A minibinder against an OmpA family protein from Ornithobacterium rhinotracheale

A glutamate, one residue from the end of the target sequence, marks the edge of the binding site on this OmpA family protein from Ornithobacterium rhinotracheale. An exposed β-strand leads up to it, with a helix alongside. The binder has 86 residues. All structures and changes in binding described here are predicted, not measured.

Target: MKLGGYTDNAGSQEVNQPLSNERAQTAMKTMVSLGLKKDRVSAEGYGAAHFVCATNDTPACMAQNRRVDLRVVEK

Starting binder: SSSSPKYYFIRIRSLGNGKFRIEVIGNISEKTKKRAARMKRRIAKNMKEFFEKKGFKVKIKEFKDENGNVVIDIYIVDEEDAKLLQ

The binder's first strand pairs with the target's through backbone hydrogen bonds to Val68, Leu70, Val72 and that glutamate, Glu74. Its first helix lies against the target's Thr30, Met31, Ser33 and Leu34. Each round swaps residues in the parent, the best binder so far, and is judged against it.

Round 1. The binder's methionine 39 is swapped to glutamine. From the first helix, Met39 packs against the target's Met1 and Met31. The variant is predicted to bind more weakly than the parent and is dropped. Gln39 only grazes target Val72, and binder Ile28 and Ser29 lose hold of Glu74. A polar amide is probably a poor substitute in this greasy, methionine-lined patch.

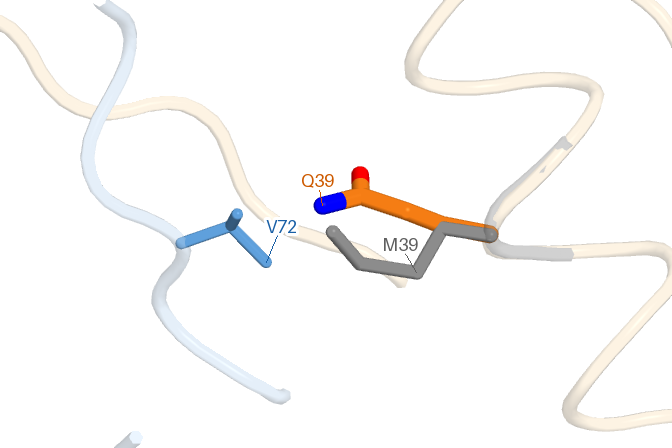
Methionine 39 to glutamine near target Val72, with the old binder overlaid on the new pose; old side chains are gray, new ones orange and target residues blue. Dashes in these pictures mark polar contacts in a single prediction; the text follows the consensus of the predictions, so the two can differ.

Round 2. Lysine 45 goes to arginine, at a position in the same helix with no lasting target contact. The variant is predicted to keep its affinity, and the parent stays. Arg45 also finds no partner, and the swap conserves charge. Binder Asn46 gives up its hydrogen bond to target Ser33 at no evident cost.

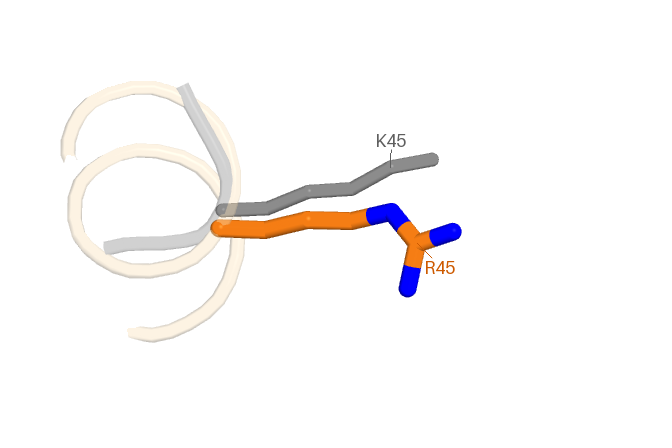
Lysine 45 to arginine, overlaid, with no target residue close enough to draw.

Round 3. Proline 5 goes to serine in a loop, and isoleucine 74 to valine in the binder's fourth strand. Neither original engages the target. Modelled association is on par with the parent, which is retained. The replacements also stay clear of the interface. Elsewhere, binder Asn46 gains a hydrogen bond to target Thr30, while contacts with Met1 and Glu74 thin out.

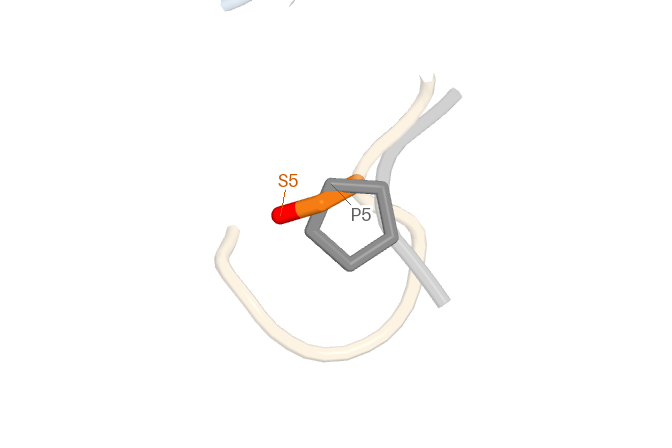
Proline 5 to serine, overlaid, with no target residue nearby.

Round 4. Leucine 15 goes to alanine in the pairing strand, where the leucine makes no steady contact with the target. The predicted effect is much stronger binding, and this variant becomes the parent. Ala15 makes no steady contact either, although binder Arg42 gains a hydrogen bond to the backbone of target Leu34. Removing bulk may let the binder settle differently, but the contacts hardly explain so large a gain.

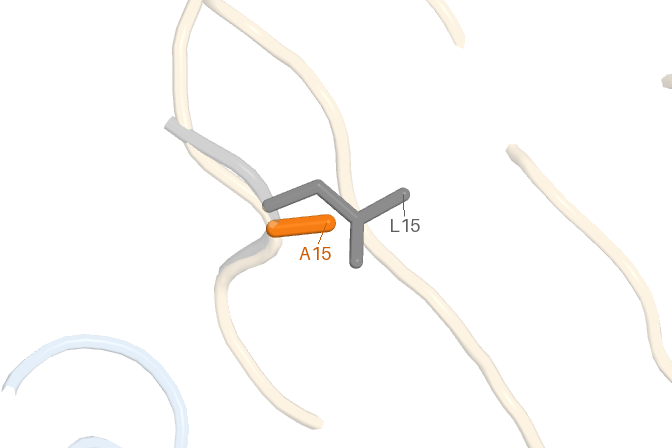
Leucine 15 to alanine, with no target residue within reach.

Round 5. Lysine 6 goes to leucine. Just ahead of the pairing strand, Lys6 forms a main-chain hydrogen bond with target Glu74. The variant is expected to bind as well as the parent and is not adopted. Leu6 preserves the bond, which needs no particular side chain. Binder Tyr7 slips off Val73 and Ser29 loses its hydrogen bonds to Glu74, apparently without penalty.

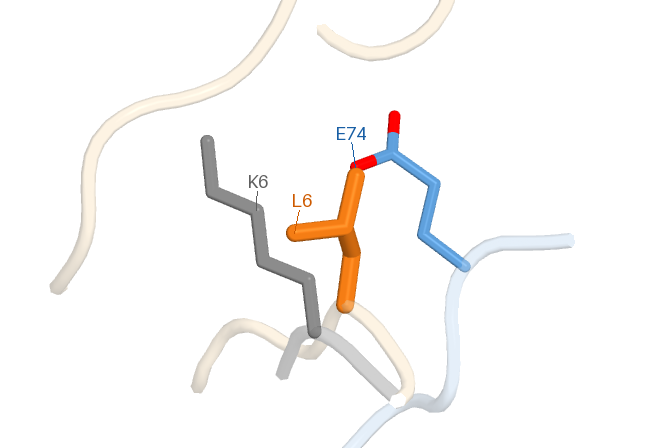
Lysine 6 to leucine beside target Glu74.

Round 6. Phenylalanine 9 goes to glutamate in the pairing strand. In the parent, its ring rests on the target's Asp69 and Arg71. The variant loses predicted affinity and is set aside. Glu9 touches Leu70 and forms a salt bridge with Arg71, but also lies near the negative Asp69; binder Ser29 again loses its bonds to Glu74. A neutral ring can cover both members of an oppositely charged pair, whereas a carboxylate probably pays for attracting one by repelling the other.

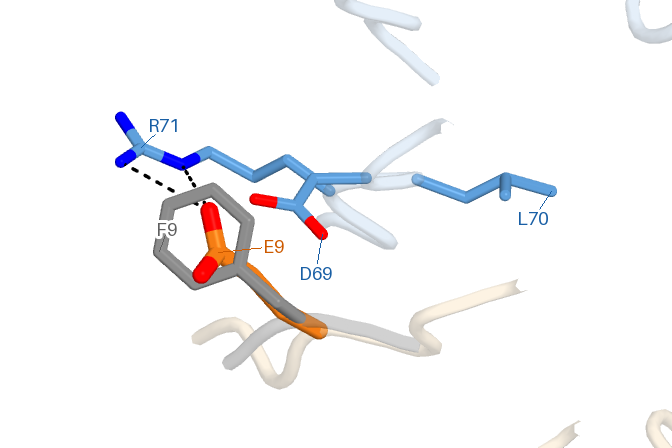
Phenylalanine 9 to glutamate among target Asp69, Leu70 and Arg71.

Round 7. Lysine 6, with its backbone bond to target Glu74, now goes to tyrosine. Computed association matches that of the parent, which stays. Tyr6 keeps the bond and leans on Glu74. The glutamate trades hydrogen bonds from binder Ser29 and Thr32 for a salt bridge with binder Arg35, suggesting that it accepts several arrangements of partners.

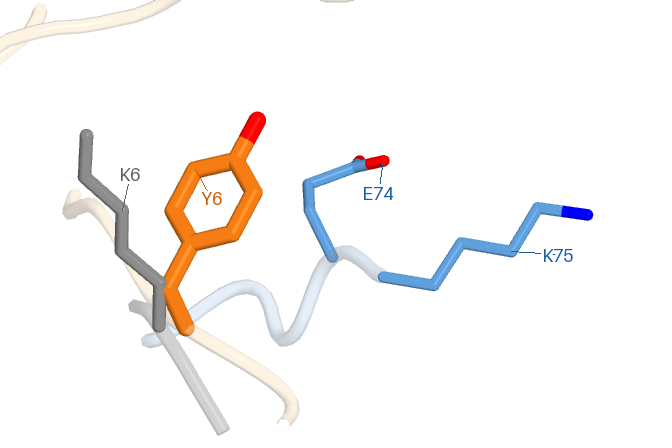
Lysine 6 to tyrosine beside target Glu74 and Lys75.

Round 8. Lysine 6 goes to asparagine, tyrosine 7 to serine and arginine 13 to valine. Along the target, Lys6 pairs with Glu74, Tyr7 covers Arg71 and Val73, and Arg13 lies against Gln64 and Arg67. The modelled effect is much weaker binding, and the swaps are discarded. Asn6 keeps its backbone bond and Ser7 hydrogen-bonds to Arg71, but the ring's packing is gone. Val13 merely brushes its surroundings, and binder Ser14 leaves Ala63. Since position 6 tolerates other swaps, the shortened side chains at 7 and 13 are the likelier causes.

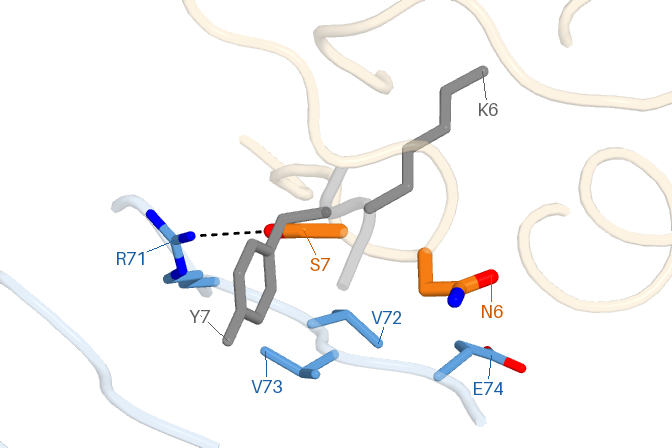
Lysine 6 to asparagine and tyrosine 7 to serine, overlaid, along target Arg71 through Glu74.

Round 9. Serine 14 goes to phenylalanine. This strand residue touches target Ala63 and pairs backbones with Arg66. The variant is expected to bind more weakly, so the parent stands. Phe14 keeps the pairing and spreads over Arg23, Arg66, Arg67 and Val68, but the Ala63 contact disappears and binder Arg13 comes away from Gln64 and Arg67. The ring seems to win its contacts by displacing its neighbor.

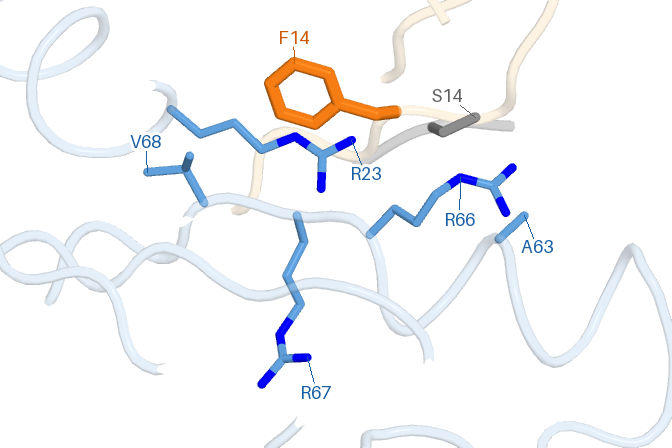
Serine 14 to phenylalanine among target Arg23, Ala63, Arg66, Arg67 and Val68.

Round 10. Arginine 13 goes to tyrosine and isoleucine 43 to phenylalanine. The arginine meets target Gln64 and Arg67, while the isoleucine, in the helix, meets Met31. The variant suffers a large loss of predicted affinity and is dropped. Tyr13 retains only Arg67, and Phe43 extends to Ala27 and Thr30 as well as Met31. Binder Ser14 loses Ala63 and its backbone bond to Arg66. Either ring could be prying open this end of the strand pair.

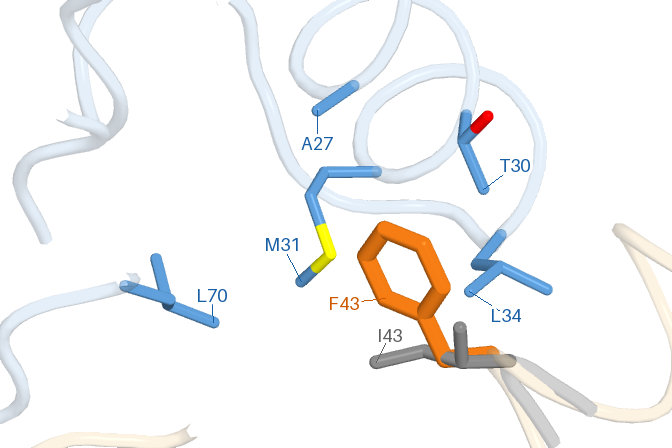
Isoleucine 43 to phenylalanine near target Ala27, Thr30, Met31, Leu34 and Leu70.

Round 11. Tyrosine 7 goes to tryptophan, arginine 11 to tyrosine and isoleucine 12 to tyrosine. Tyr7 covers target Arg71 and Val73; Arg11 lies along Arg67 and forms a salt bridge with Asp69; Ile12 pairs with Val68 and touches Leu70. Modelled association is strongly disfavored, and the parent remains. The variant cannot be placed reliably on the target, so its contacts are unknown. Crowding and the removal of the salt-bridging charge are both plausible causes.

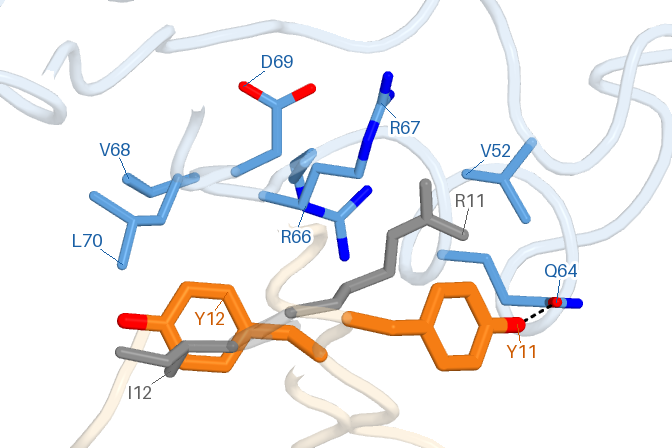
Arginine 11 to tyrosine and isoleucine 12 to tyrosine, with target Val52, Gln64 and Arg66 through Leu70.

Round 12. Tyrosine 8 goes to methionine, isoleucine 12 to leucine and arginine 35 to glutamate. Tyr8 pairs with target Val72 and rests on it and Glu74, Ile12 meets Val68 and Leu70, and the helical Arg35 skims Lys75. The computed effect is far weaker binding, and nothing is kept. Again no trustworthy binding mode emerges. Losing aromatic and β-branched residues may weaken the strand, and Glu35 might repel Glu74, but the swaps cannot be judged separately.

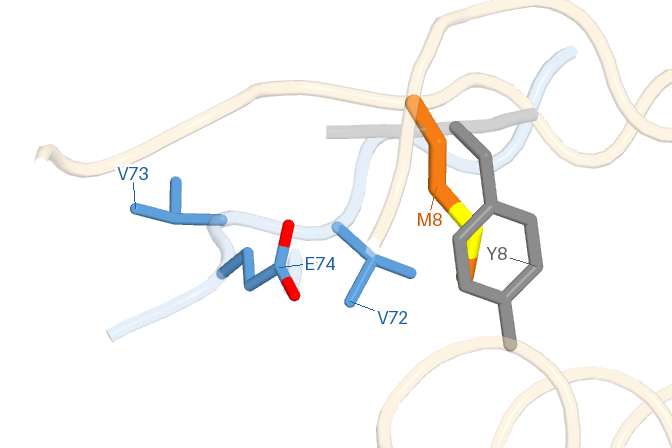
Tyrosine 8 to methionine beside target Val72, Val73 and Glu74.

Round 13. Isoleucine 12 and arginine 13 each go to valine, and arginine 42 to lysine. Ile12 meets target Val68 and Leu70, Arg13 meets Gln64 and Arg67, and Arg42 both packs against Leu34 and bonds to its backbone. The variant is predicted to bind far more weakly and is discarded. Val12 stays paired but falls short of Leu70, Val13 makes only glancing contact, and Lys42 keeps the packing without the bond. Binder Ser14 also leaves Ala63. These shorter side chains may together leave the interface underfilled.

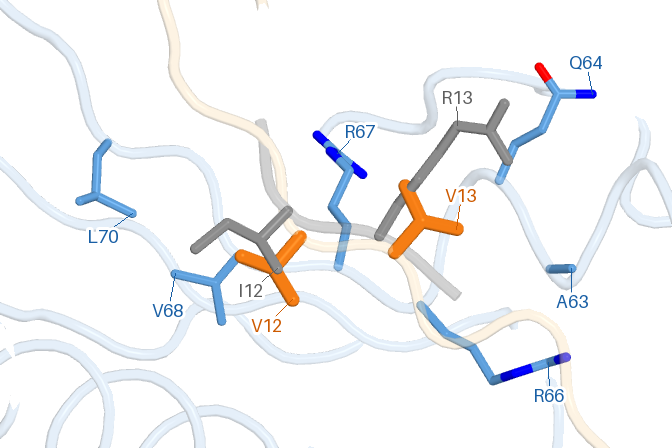
Isoleucine 12 to valine and arginine 13 to valine, with target Ala63, Gln64, Arg66, Arg67, Val68 and Leu70.

Round 14. Tyrosine 7, lying across target Arg71 and Val73, goes to proline. The variant is expected to lose affinity, and the parent holds. Pro7 reaches only Arg71, leaving Val73 to binder Pro5. Proline offers less surface and has no backbone NH, so it probably suits both the packing and the strand less well.

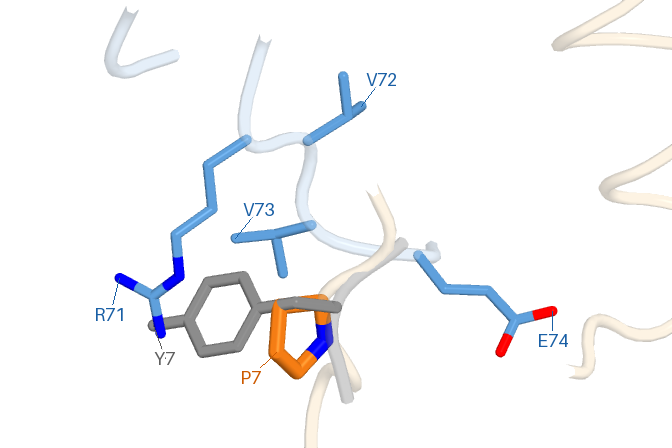
Tyrosine 7 to proline along target Arg71 through Glu74.

Round 15. Asparagine 46, which touches target Thr30 from the helix, goes to valine. Predicted association is level with the parent, and the swap is not kept. Val46 contacts Leu34 as well as Thr30. The amide appears dispensable, although this small hydrophobic replacement brings no clear benefit.

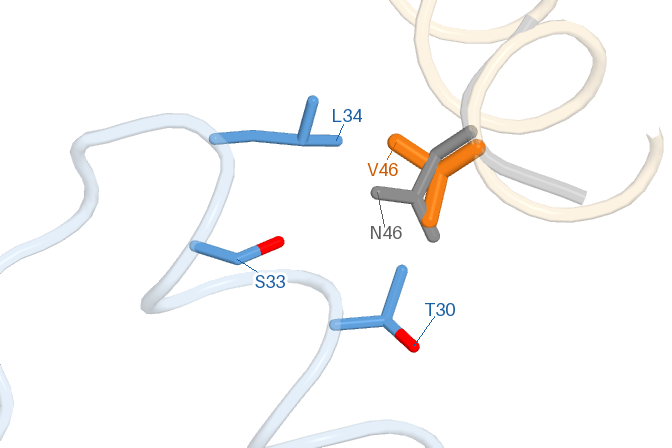
Asparagine 46 to valine facing target Thr30, Ser33 and Leu34.

Round 16. Asparagine 17 goes to phenylalanine and lysine 57 to serine, both in loops without sustained target contact. The expected effect is stronger binding, and the variant becomes the parent. Neither new residue engages the target, so contacts do not account for the gain. An effect on the binder's own conformation is possible, from either swap or both.

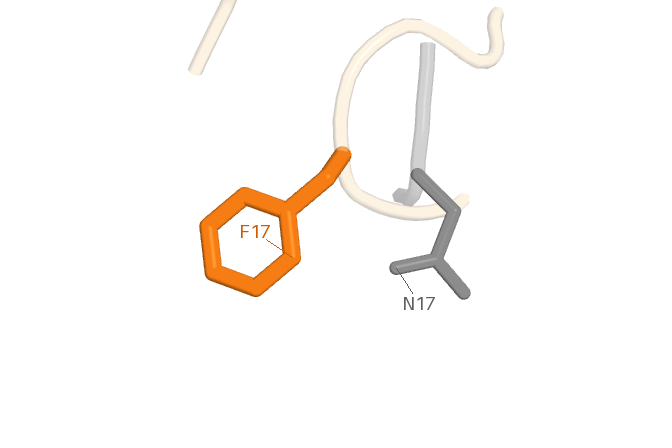
Asparagine 17 to phenylalanine, with no target residue close enough to draw.

Round 17. Serine 2 goes to asparagine, asparagine 46 to phenylalanine and valine 77 to threonine. Only Asn46 touches the target, at Thr30; the others sit in loops. The variant is predicted to bind more strongly and takes over as parent. Phe46 lies across Thr30, Ser33 and Leu34, while Asn2 and Thr77 remain off the interface. A broad ring may cover this helix surface better than asparagine or valine, though the loop swaps could also contribute.

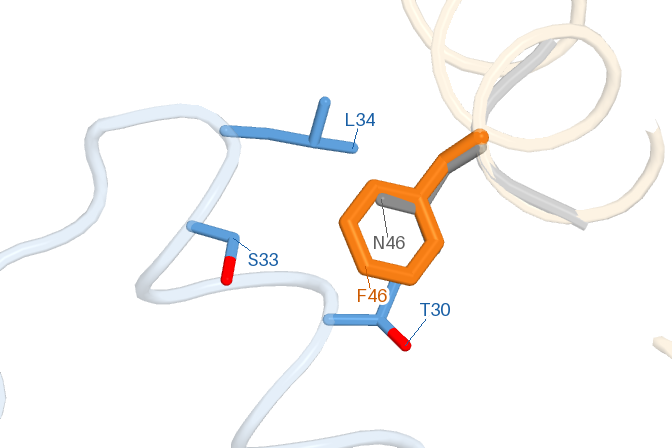
Asparagine 46 to phenylalanine facing target Thr30, Ser33 and Leu34.

Round 18. Phenylalanine 9, over target Asp69 and Arg71, goes to tyrosine. The variant keeps its computed affinity, and the parent is unchanged. Tyr9 covers the same residues, suggesting that the ring does the work and the hydroxyl adds little.

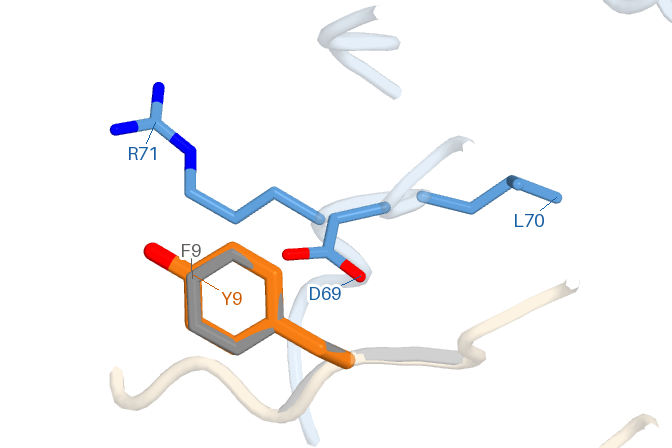
Phenylalanine 9 to tyrosine beside target Asp69, Leu70 and Arg71.

The best design is that of round 17. It carries leucine 15 to alanine, asparagine 17 to phenylalanine, lysine 57 to serine, serine 2 to asparagine, asparagine 46 to phenylalanine and valine 77 to threonine. Its interface is modelled with confidence, and its predicted binding is far stronger than at the start.

Final binder: SNSSPKYYFIRIRSAGFGKFRIEVIGNISEKTKKRAARMKRRIAKFMKEFFEKKGFSVKIKEFKDENGNVVIDIYITDEEDAKLLQ

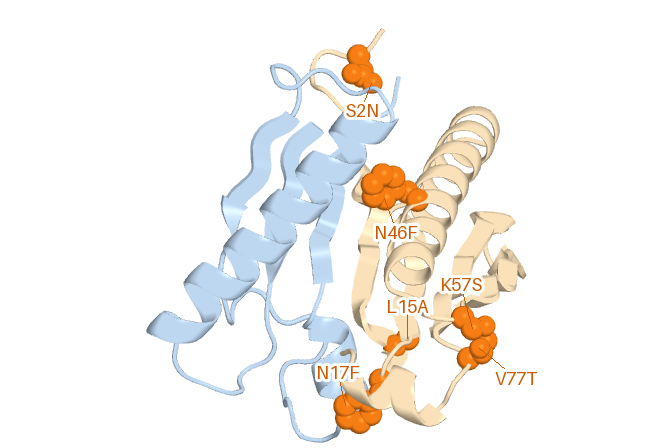
The final complex, with the target pale blue, the binder pale orange and side chains that differ from the start as orange spheres.

For this target, the predictions favor a continuous strand pairing, with binder positions 6, 8, 10, 12 and 14 bonded to the backbone of target Glu74, Val72, Leu70, Val68 and Arg66. Along that strand they favor tyrosine at 7 over Arg71 and Val73, a neutral aromatic ring at 9 over Asp69 and Arg71, and a small serine at 14, while position 6 is permissive. Tyr8, Arg11, Ile12 and Arg13 look worth keeping, although each is changed only alongside other residues.

On the binder's helix, the models favor methionine at 39 against target Met1 and Met31. Less certainly, they favor arginine at 42 against Leu34, isoleucine at 43 against Met31, and phenylalanine at 46 across Thr30, Ser33 and Leu34. Off the interface, alanine is strongly preferred to leucine at 15. They disfavor proline at 7, negative charge at 9, a bulky ring at 14 and a polar amide at 39, and they give little reward for new contacts that come at the expense of the paired strands.